User: I'm studying a nanobody modelled on a STAS domain-containing protein from Planctomycetaceae. I number each chain sequentially, not by an antibody scheme.
Target sequence: MIDLAEGWSLTVDEGPEWLFFRLSQVSDEHELEPELAKVVWRHAEQRGRKRLVFELDHHTLLSSYLIGQLVLLHKRAEIEGGVFRLCDFAEYAHQALARMGMASRFPNYRNREDAVMGHLPQTRV
Starting nanobody: QVQLVESGGGLVQAGGSLRLSCAASGRGVILFSMGWFRQAPGKERDIVAAIFIGVDDPYYADSVKGRFTISRDNAKNTVYLQMNSLKPEDTAVYYCNALALSLDTGQIYDSWGQGTQVTVSS

Here is the predicted structure of the unmutated complex.
């Protein structure tokens, strides 16, 4: 459990070369926007990792502010020679990213294993 | 859309200094990052230095740490690259990059300048 902001829960799981983050909203009554990008990157630096997978709990709203935080994380990973990928996003959340032109930058990997392996999601026939 | 204009390139002797500027202009944009990349002939475009908006510490490629300093003038929407102790291997076209949100279209995108040549003679 990583401290983020009141009303938010951020958990981290550690693999050999990757870190896995999951964001959940633990209270409907929250007034603070979380400093997600700063907290996630600082944690990754402290553990010597630049390969990150991020999940959003399906009941958590993906606000424009949070999208900006994810975009910043992706750009920072790209610049610093790392990887930032999303997995298991609810369809409505991924559609919000797509509406901002971010679909190609943020494929919705099915699970953590696919995100680690780079196995892009496939369209069902 | 944000427009990026680089300046300050030129020819300099090894050991010399140059200061590059990148002016960002455009109505209705939010910037997430600004930075400098460089590309030598026949090579890939590589990161040099970057500022992430809202983050205190800039990023520097290992090859330029201690020699180059990136800074931002918020009042002018301009980033600078102070390049000291220049070496012939620093010879490249330097490109300014920004990651931005257009409030007009709602799209997030990278924007690139036209580039400015830096040539370091031995």
């Amino acid at each position: 459990m990583i401290d983020l902001a009141e009303g938010w829960s951020l958990t981290v799981d550690e693999g050999p070369e990757w870190l896995f983050f999951r964001l959940s909203q633990v209270s409907d009554e929250h007034e603070l926007e979380p400093e997600l990008a700063k907290v996630v990157w600082r944690h990754a630096e402290q553990r010597g990792r630049k390969r990150l997978v991020f999940e959003l709990d399906h009941h958590t709203l993906l606000s424009s502010y949070l999208i900006g935080q994810l975009v910043l994380l992706h750009k920072r990973a790209e610049i610093e020679g790392g990887v930032f990928r999303l997995c298991d996003f609810a369809e409505y959340a991924h559609q919000a990213l797509a509406r901002m032109g971010m679909a190609s930058r943020f494929p919705n990997y099915r699970n953590r294993e696919d995100a680690v392996m780079g196995h892009l999601p496939q369209t069902r026939v | 859309q944000v427009q990026l204009v680089e300046s300050g390139g030129g020819l300099v002797q090894a050991g010399g200094s140059l200061r590059l500027s990148c002016a960002a202009s455009g109505r209705g944009v939010i910037l997430f990052s600004m930075g400098w990349f460089r590309q030598a002939p026949g090579k890939e475009r590589d990161i040099v230095a970057a500022i992430f908006i809202g983050v205190d510490d800039p990023y520097y490629a290992d090859s330029v740490k201690g020699r180059f300093t990136i800074s931002r003038d918020n009042a002018k929407n301009t980033v600078y690259l102070q390049m000291n102790s220049l070496k012939p291997e620093d010879t490249a076209v330097y490109y300014c990059n920004a990651l931005a949100l257009s409030l007009d279209t709602g799209q997030i995108y990278d924007s690139w300048g036209q580039g400015t040549q830096v040539t370091v003679s031995s």
How does the starting design sit?

Model: Both the poses and the binding outcomes here are computed by a model, not measured, so whether any design really binds is unknown. In the modelled pose, CDR3 does much of the work: L99 packs on target V71 and K75, L101 on M100, and I108 on V71, M100 and M102, with a backbone-to-backbone H-bond to M100. D110 forms salt bridges with target K75 and R105, N97 H-bonds to K75, and Q107 H-bonds to the backbone of R99. From CDR1, F32 packs on G68. In CDR2, F52 covers L72, R76 and I79, Y59 meets I79 and E80, and A50 touches I79, as does framework I47.

User: The first candidate combines S33V in CDR1 with Q107L in CDR3. Is the predicted binding tighter, looser, or the same?

Model: Tighter, by prediction. S33 makes only slight contact with target K75, while V33 packs against it. Q107 gives up its H-bond to the R99 backbone, and L107 packs on M100 instead. A likely reason is that the added hydrophobic contact outweighs the lost H-bond, though the pair doesn't show which mutation matters more. Both carry forward into the current lead.

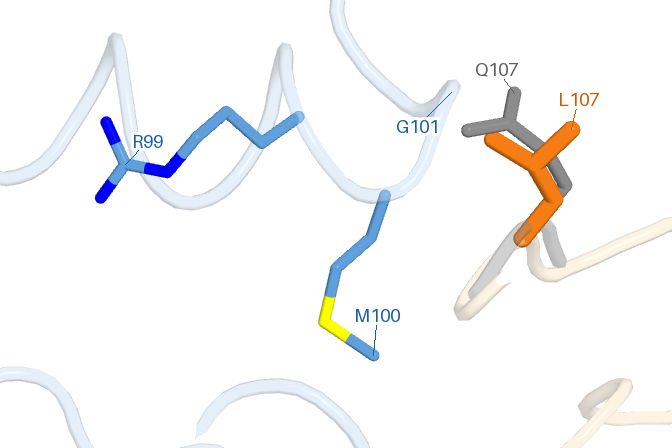
Q107L in close-up, with the old side chain gray, the new one orange, and target residues R99, M100 and G101 blue. The close-ups each come from a single predicted structure, whose polar contacts are dashed; the text follows the consensus of the predictions, so the two can differ.

User: Next, L99P and D110N, both in CDR3. Would they be expected to raise or lower binding?

Model: They're expected to lower it, and by a lot. In the current lead, L99 packs on target V71 and K75, and D110 bridges K75 and R105. With both changed, the model no longer settles on a reliable placement, so the new contacts can't be read. Asparagine has no negative charge to offer the two basic residues, which may contribute, but the effects of the two mutations can't be separated. The current lead stays.

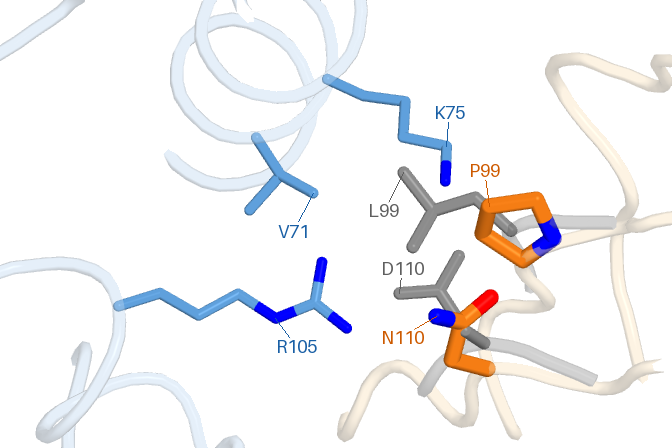
L99P and D110N laid onto the earlier pose, near target V71, K75 and R105.

User: What about G106L with D110E? Would that help or hurt the interaction?

Model: Hurt, according to the prediction, though less drastically than the last candidate. G106 lightly touches target R99 and M100, and L106 keeps only a light touch on M100. E110 retains the salt bridges to K75 and R105, but its longer side chain also comes close to target E78. That like-charge proximity may be part of the cost, with G106L as a possible contributor. Neither mutation is kept.

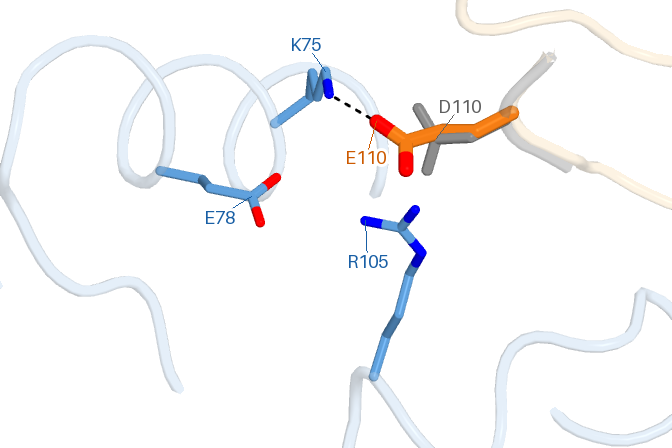
D110E in close-up, with target K75, E78 and R105.

User: Now CDR2: F52H and Y59R together. Any predicted binding penalty?

Model: Yes, a large predicted penalty. F52 packs on target L72, R76 and I79, while Y59 packs on I79 and E80. The variant has no dependable modelled pose, so its replacement contacts are unknown. One inference is that histidine and arginine, both more polar, cover the hydrophobic I79 less well. R59 might have been attracted to E80, but any such benefit doesn't rescue the pair. The current lead is unchanged.

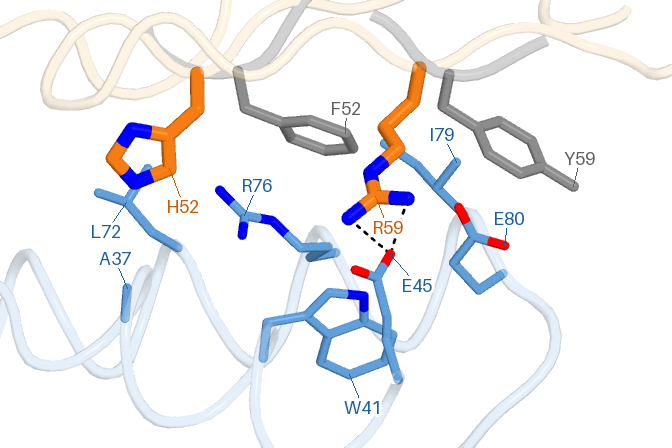
F52H and Y59R in close-up, with target A37, W41, E45, L72, R76, I79 and E80.

User: Would L101V plus D110V make the binder better?

Model: Probably not; it's predicted to be far worse. L101 packs on target M100, and D110 holds its salt bridges to K75 and R105. The model loses confidence in the pose once both are valine. V110 is uncharged and can't form those salt bridges, a likely problem, while the smaller V101 may also fill less space beside M100. The pair doesn't divide the blame, and the current lead remains.

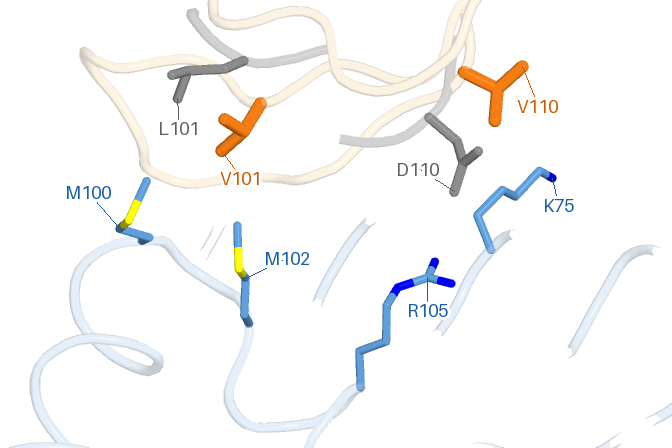
L101V and D110V in close-up, with target K75, M100, M102 and R105.

User: Consider F32S in CDR1 with D110F in CDR3. Is the predicted binding tighter, looser, or the same?

Model: Looser, by a wide predicted margin. F32 packs on target G68, and D110 again supplies the salt bridges to K75 and R105. The changed binder has no trustworthy placement. The likely difficulty is a swap of characters: a small polar serine replaces an aromatic contact, and an uncharged phenylalanine faces two basic residues. Which matters more is unresolved. Neither mutation carries forward.

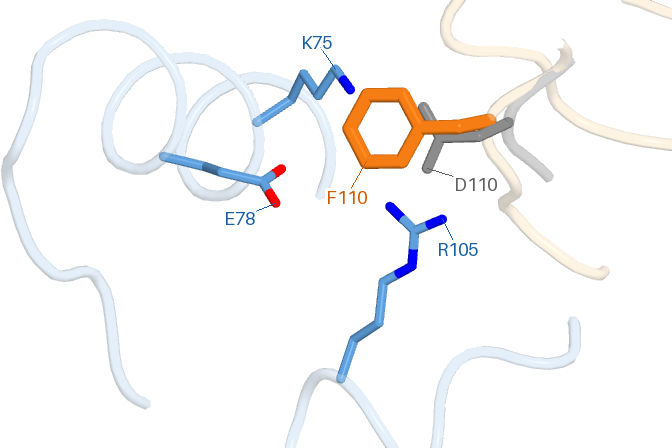
D110F laid onto the earlier pose, near target K75, E78 and R105.

User: Then take D110A alone. Would it be expected to raise or lower binding?

Model: It's expected to lower it, and again by a lot. This candidate isolates the position: D110 bridges target K75 and R105, alanine can't, and the modelled pose becomes unreliable. The inference is that the negative charge itself matters here. That makes D110 a plausible contributor to the earlier losses with N, V and F, without clearing their partner mutations. D110 stays in the current lead.

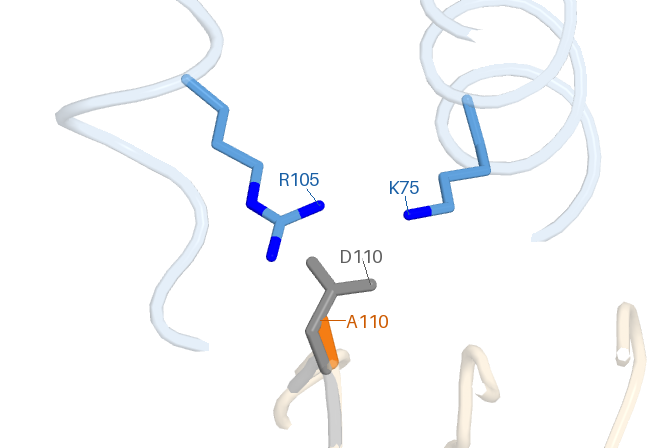
D110A laid onto the earlier pose, with target K75 and R105.

User: What if V33E and L107E put acids at the two positions changed in the first candidate? Help or hurt?

Model: Hurt, and severely, by prediction. V33 packs on target K75 and L107 on M100; with both glutamates, no confident arrangement emerges. E33 could in principle attract K75, but L107E places a charge where the current lead has a hydrophobic contact with M100. That mismatch may explain the loss, though the pair leaves it uncertain. V33 and L107 remain.

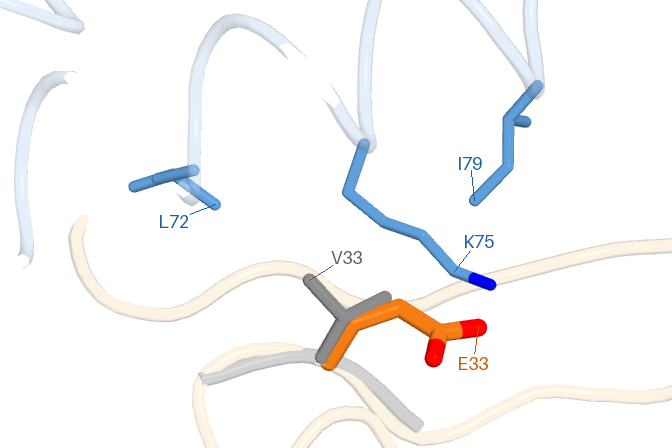
V33E laid onto the earlier pose, near target L72, K75 and I79.

User: Any predicted binding penalty from F32R by itself?

Model: Yes, a large one is predicted. F32 packs on target G68, and after the change the model can't place the binder reliably. Arginine is long, flexible and charged, so it is probably a poor substitute for a flat aromatic ring against glycine. With no partner mutation involved, this loss belongs to position 32. The current lead keeps F32.

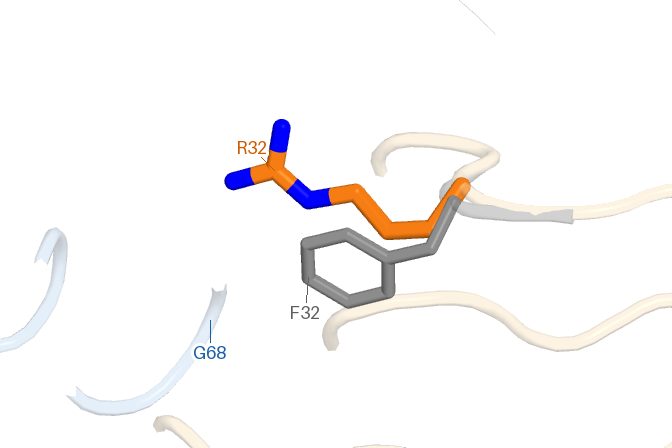
F32R laid onto the earlier pose, beside target G68.

User: Would G106V make the binder better?

Model: Probably not; its predicted binding looks unchanged. G106 lightly touches target R99 and M100, whereas V106 packs on M100. That extra hydrophobic contact brings no predicted gain, and the contacts don't explain why. G106 stays in the current lead.

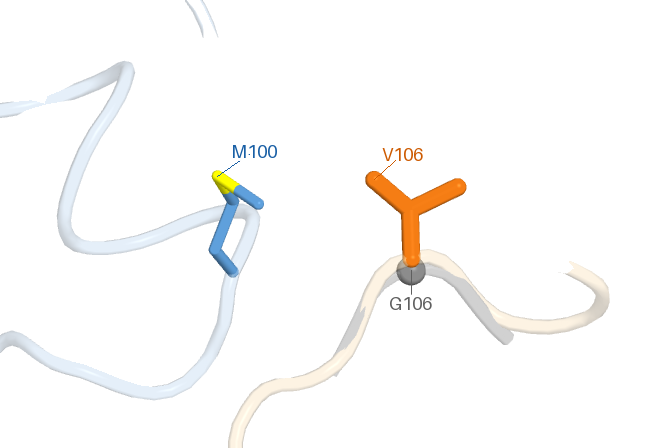
G106V in close-up, with target M100.

User: How about L107I and I108L, which largely shuffle similar side chains? Is the predicted binding tighter, looser, or the same?

Model: Looser, by a large predicted margin. L107 packs on target M100, but I107 only grazes M100 and G101. I108 packs on V71, M100 and M102 and shares a backbone H-bond with M100; L108 keeps V71 and M102 but loses both links to M100. Elsewhere, F32 gains V71 and L72, while F52 loses L72 and N97 loses its H-bond to K75. Side-chain shape, not just hydrophobicity, seems to matter here. The current lead is unchanged.

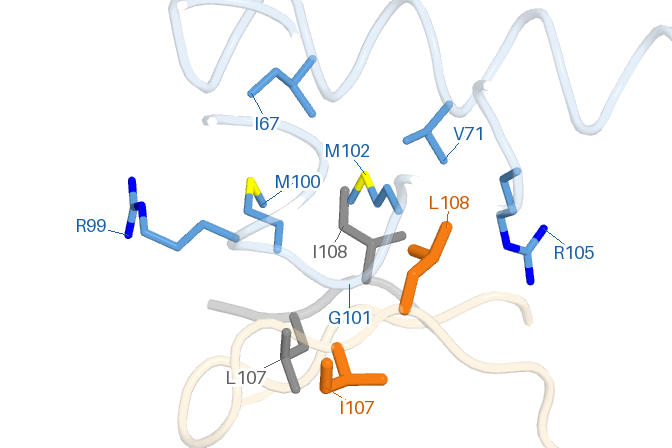
L107I and I108L in close-up, with target I67, V71, R99, M100, G101, M102 and R105.

User: And I108P alone: would it be expected to raise or lower binding?

Model: It's expected to lower it, and steeply. I108 contributes hydrophobic packing on target V71, M100 and M102 plus the backbone H-bond with M100. The proline variant has no reliable pose. Proline's ring restricts its backbone and limits its H-bonding, so it probably suits this spot badly. I108 is retained.

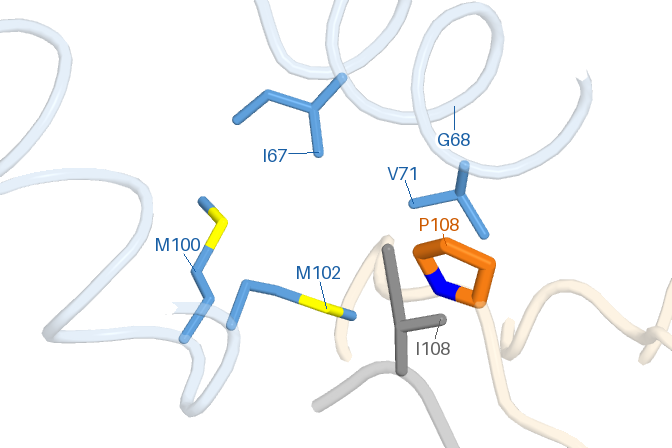
I108P in close-up, with target I67, G68, V71, M100 and M102.

User: Does Y59F help or hurt the interaction?

Model: Neither, really; predicted binding is about the same. Both Y59 and F59 pack on target I79 and E80. The mutation removes only a hydroxyl, which has no H-bond to the target in the modelled contacts, so a neutral result is reasonable. The current lead keeps Y59.

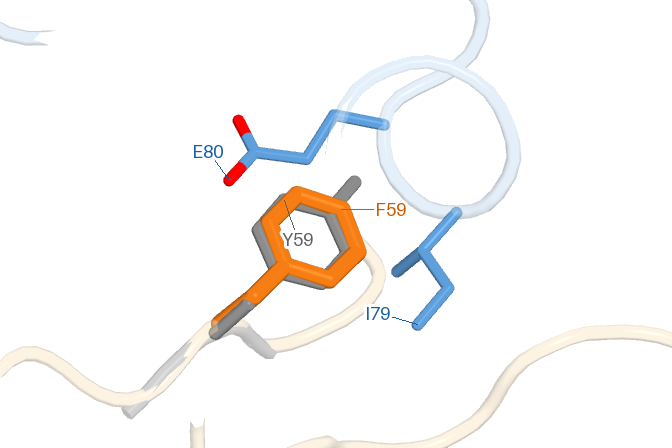
Y59F in close-up, with target I79 and E80.

User: Any predicted penalty from F52Y, which adds a hydroxyl instead?

Model: None; it's a predicted bonus. F52 packs on target L72, R76 and I79. Y52 keeps R76 and I79, gives up steady contact with L72, and gains both packing and an H-bond with E80. The likely advantage is that tyrosine stays aromatic while adding a polar group that can engage the acid. F52Y joins V33 and L107 in the current lead.

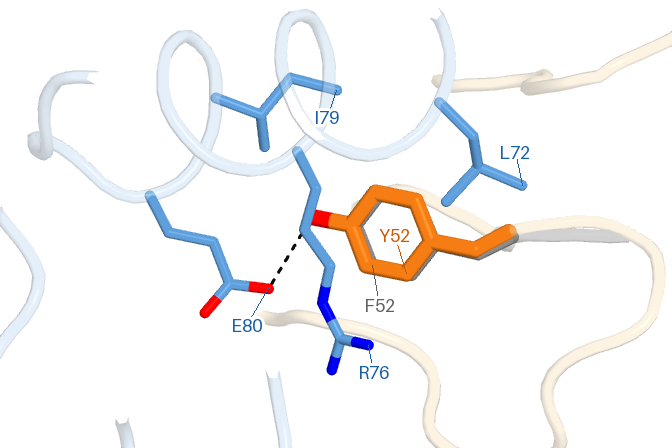
F52Y in close-up, with target L72, R76, I79 and E80.

User: Would P58I, also in CDR2, make it better?

Model: Probably, yes, by prediction. Neither P58 nor I58 has a steady target contact, so any benefit must be indirect. Nearby, V55 gains packing on target K38, and D57 gains packing and a salt bridge with R76. Replacing rigid proline may let the loop settle differently, but the contacts can't confirm that. P58I carries forward.

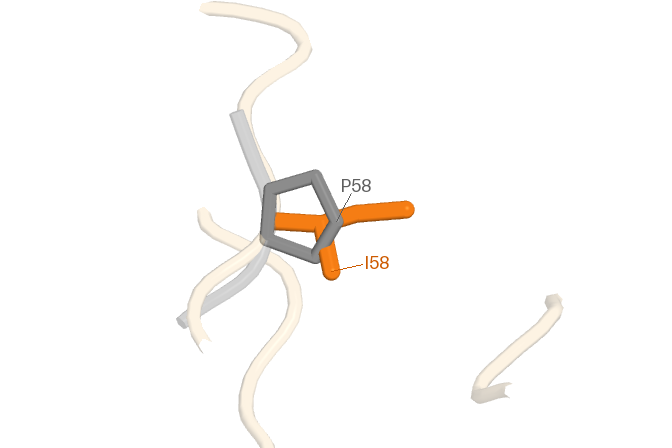
P58I in close-up, with no target residue close enough to be drawn.

User: Now V33W with A50L, two larger side chains. Is the predicted binding tighter, looser, or the same?

Model: Looser, by a large predicted margin. In the current lead, V33 packs on target K75 and A50 on I79. With both enlarged, the model finds no dependable pose. Crowding is a plausible reason, but the pair can't show whether one replacement or both cause it. Neither is kept.

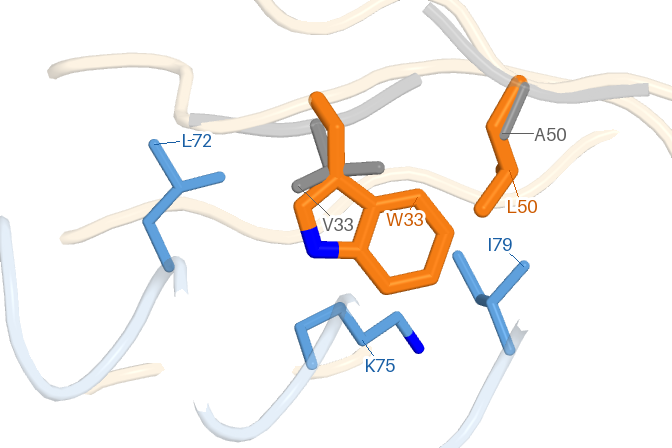
V33W and A50L laid onto the earlier pose, with target L72, K75 and I79.

User: So which design ends up best, and what does this target want from a binder?

Model: The best design carries S33V, Q107L, F52Y and P58I, and is predicted to bind far better than the start.
Final sequence: QVQLVESGGGLVQAGGSLRLSCAASGRGVILFVMGWFRQAPGKERDIVAAIYIGVDDIYYADSVKGRFTISRDNAKNTVYLQMNSLKPEDTAVYYCNALALSLDTGLIYDSWGQGTQVTVSS

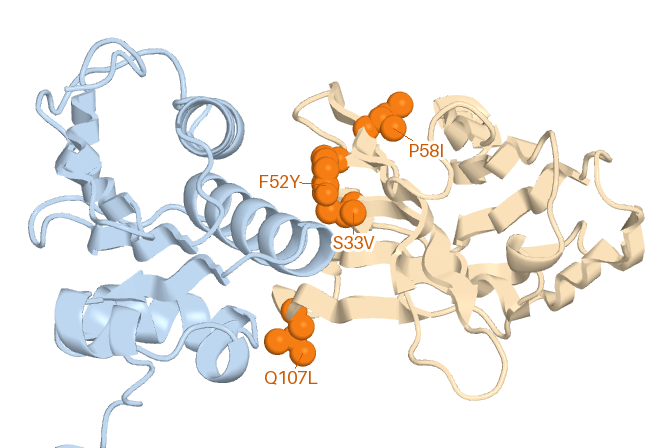
The whole final complex, with the target pale blue, the binder pale orange, and the side chains that differ from the start as orange spheres.

The predictions favor an acid at 110, facing target K75 and R105. Aspartate is the best choice seen: alanine alone is far worse, and glutamate is worse when paired with G106L. Around target M100, they favor hydrophobic side chains of the right shape: I108, L107 and L101. Proline at 108 is strongly disfavored; the evidence on L107 and L101 comes only from paired mutations.

At 32, keep the aromatic against G68 and avoid arginine. At 33, valine suits K75 better than glutamate or tryptophan seem to, though each was paired. Small A50 fits beside I79, with the same doubt about enlarging it.

In CDR2, Y52 combines aromatic packing with an H-bond to E80, and position 59 accepts tyrosine or phenylalanine. I58 is predicted to help without touching the target, while V55 packs on A37, K38 and L72 and D57 bridges R76. Position 106 tolerates glycine or valine. Above all, the predictions favor keeping the charge at 110 and being wary of putting charges where hydrophobic or aromatic contacts do the work.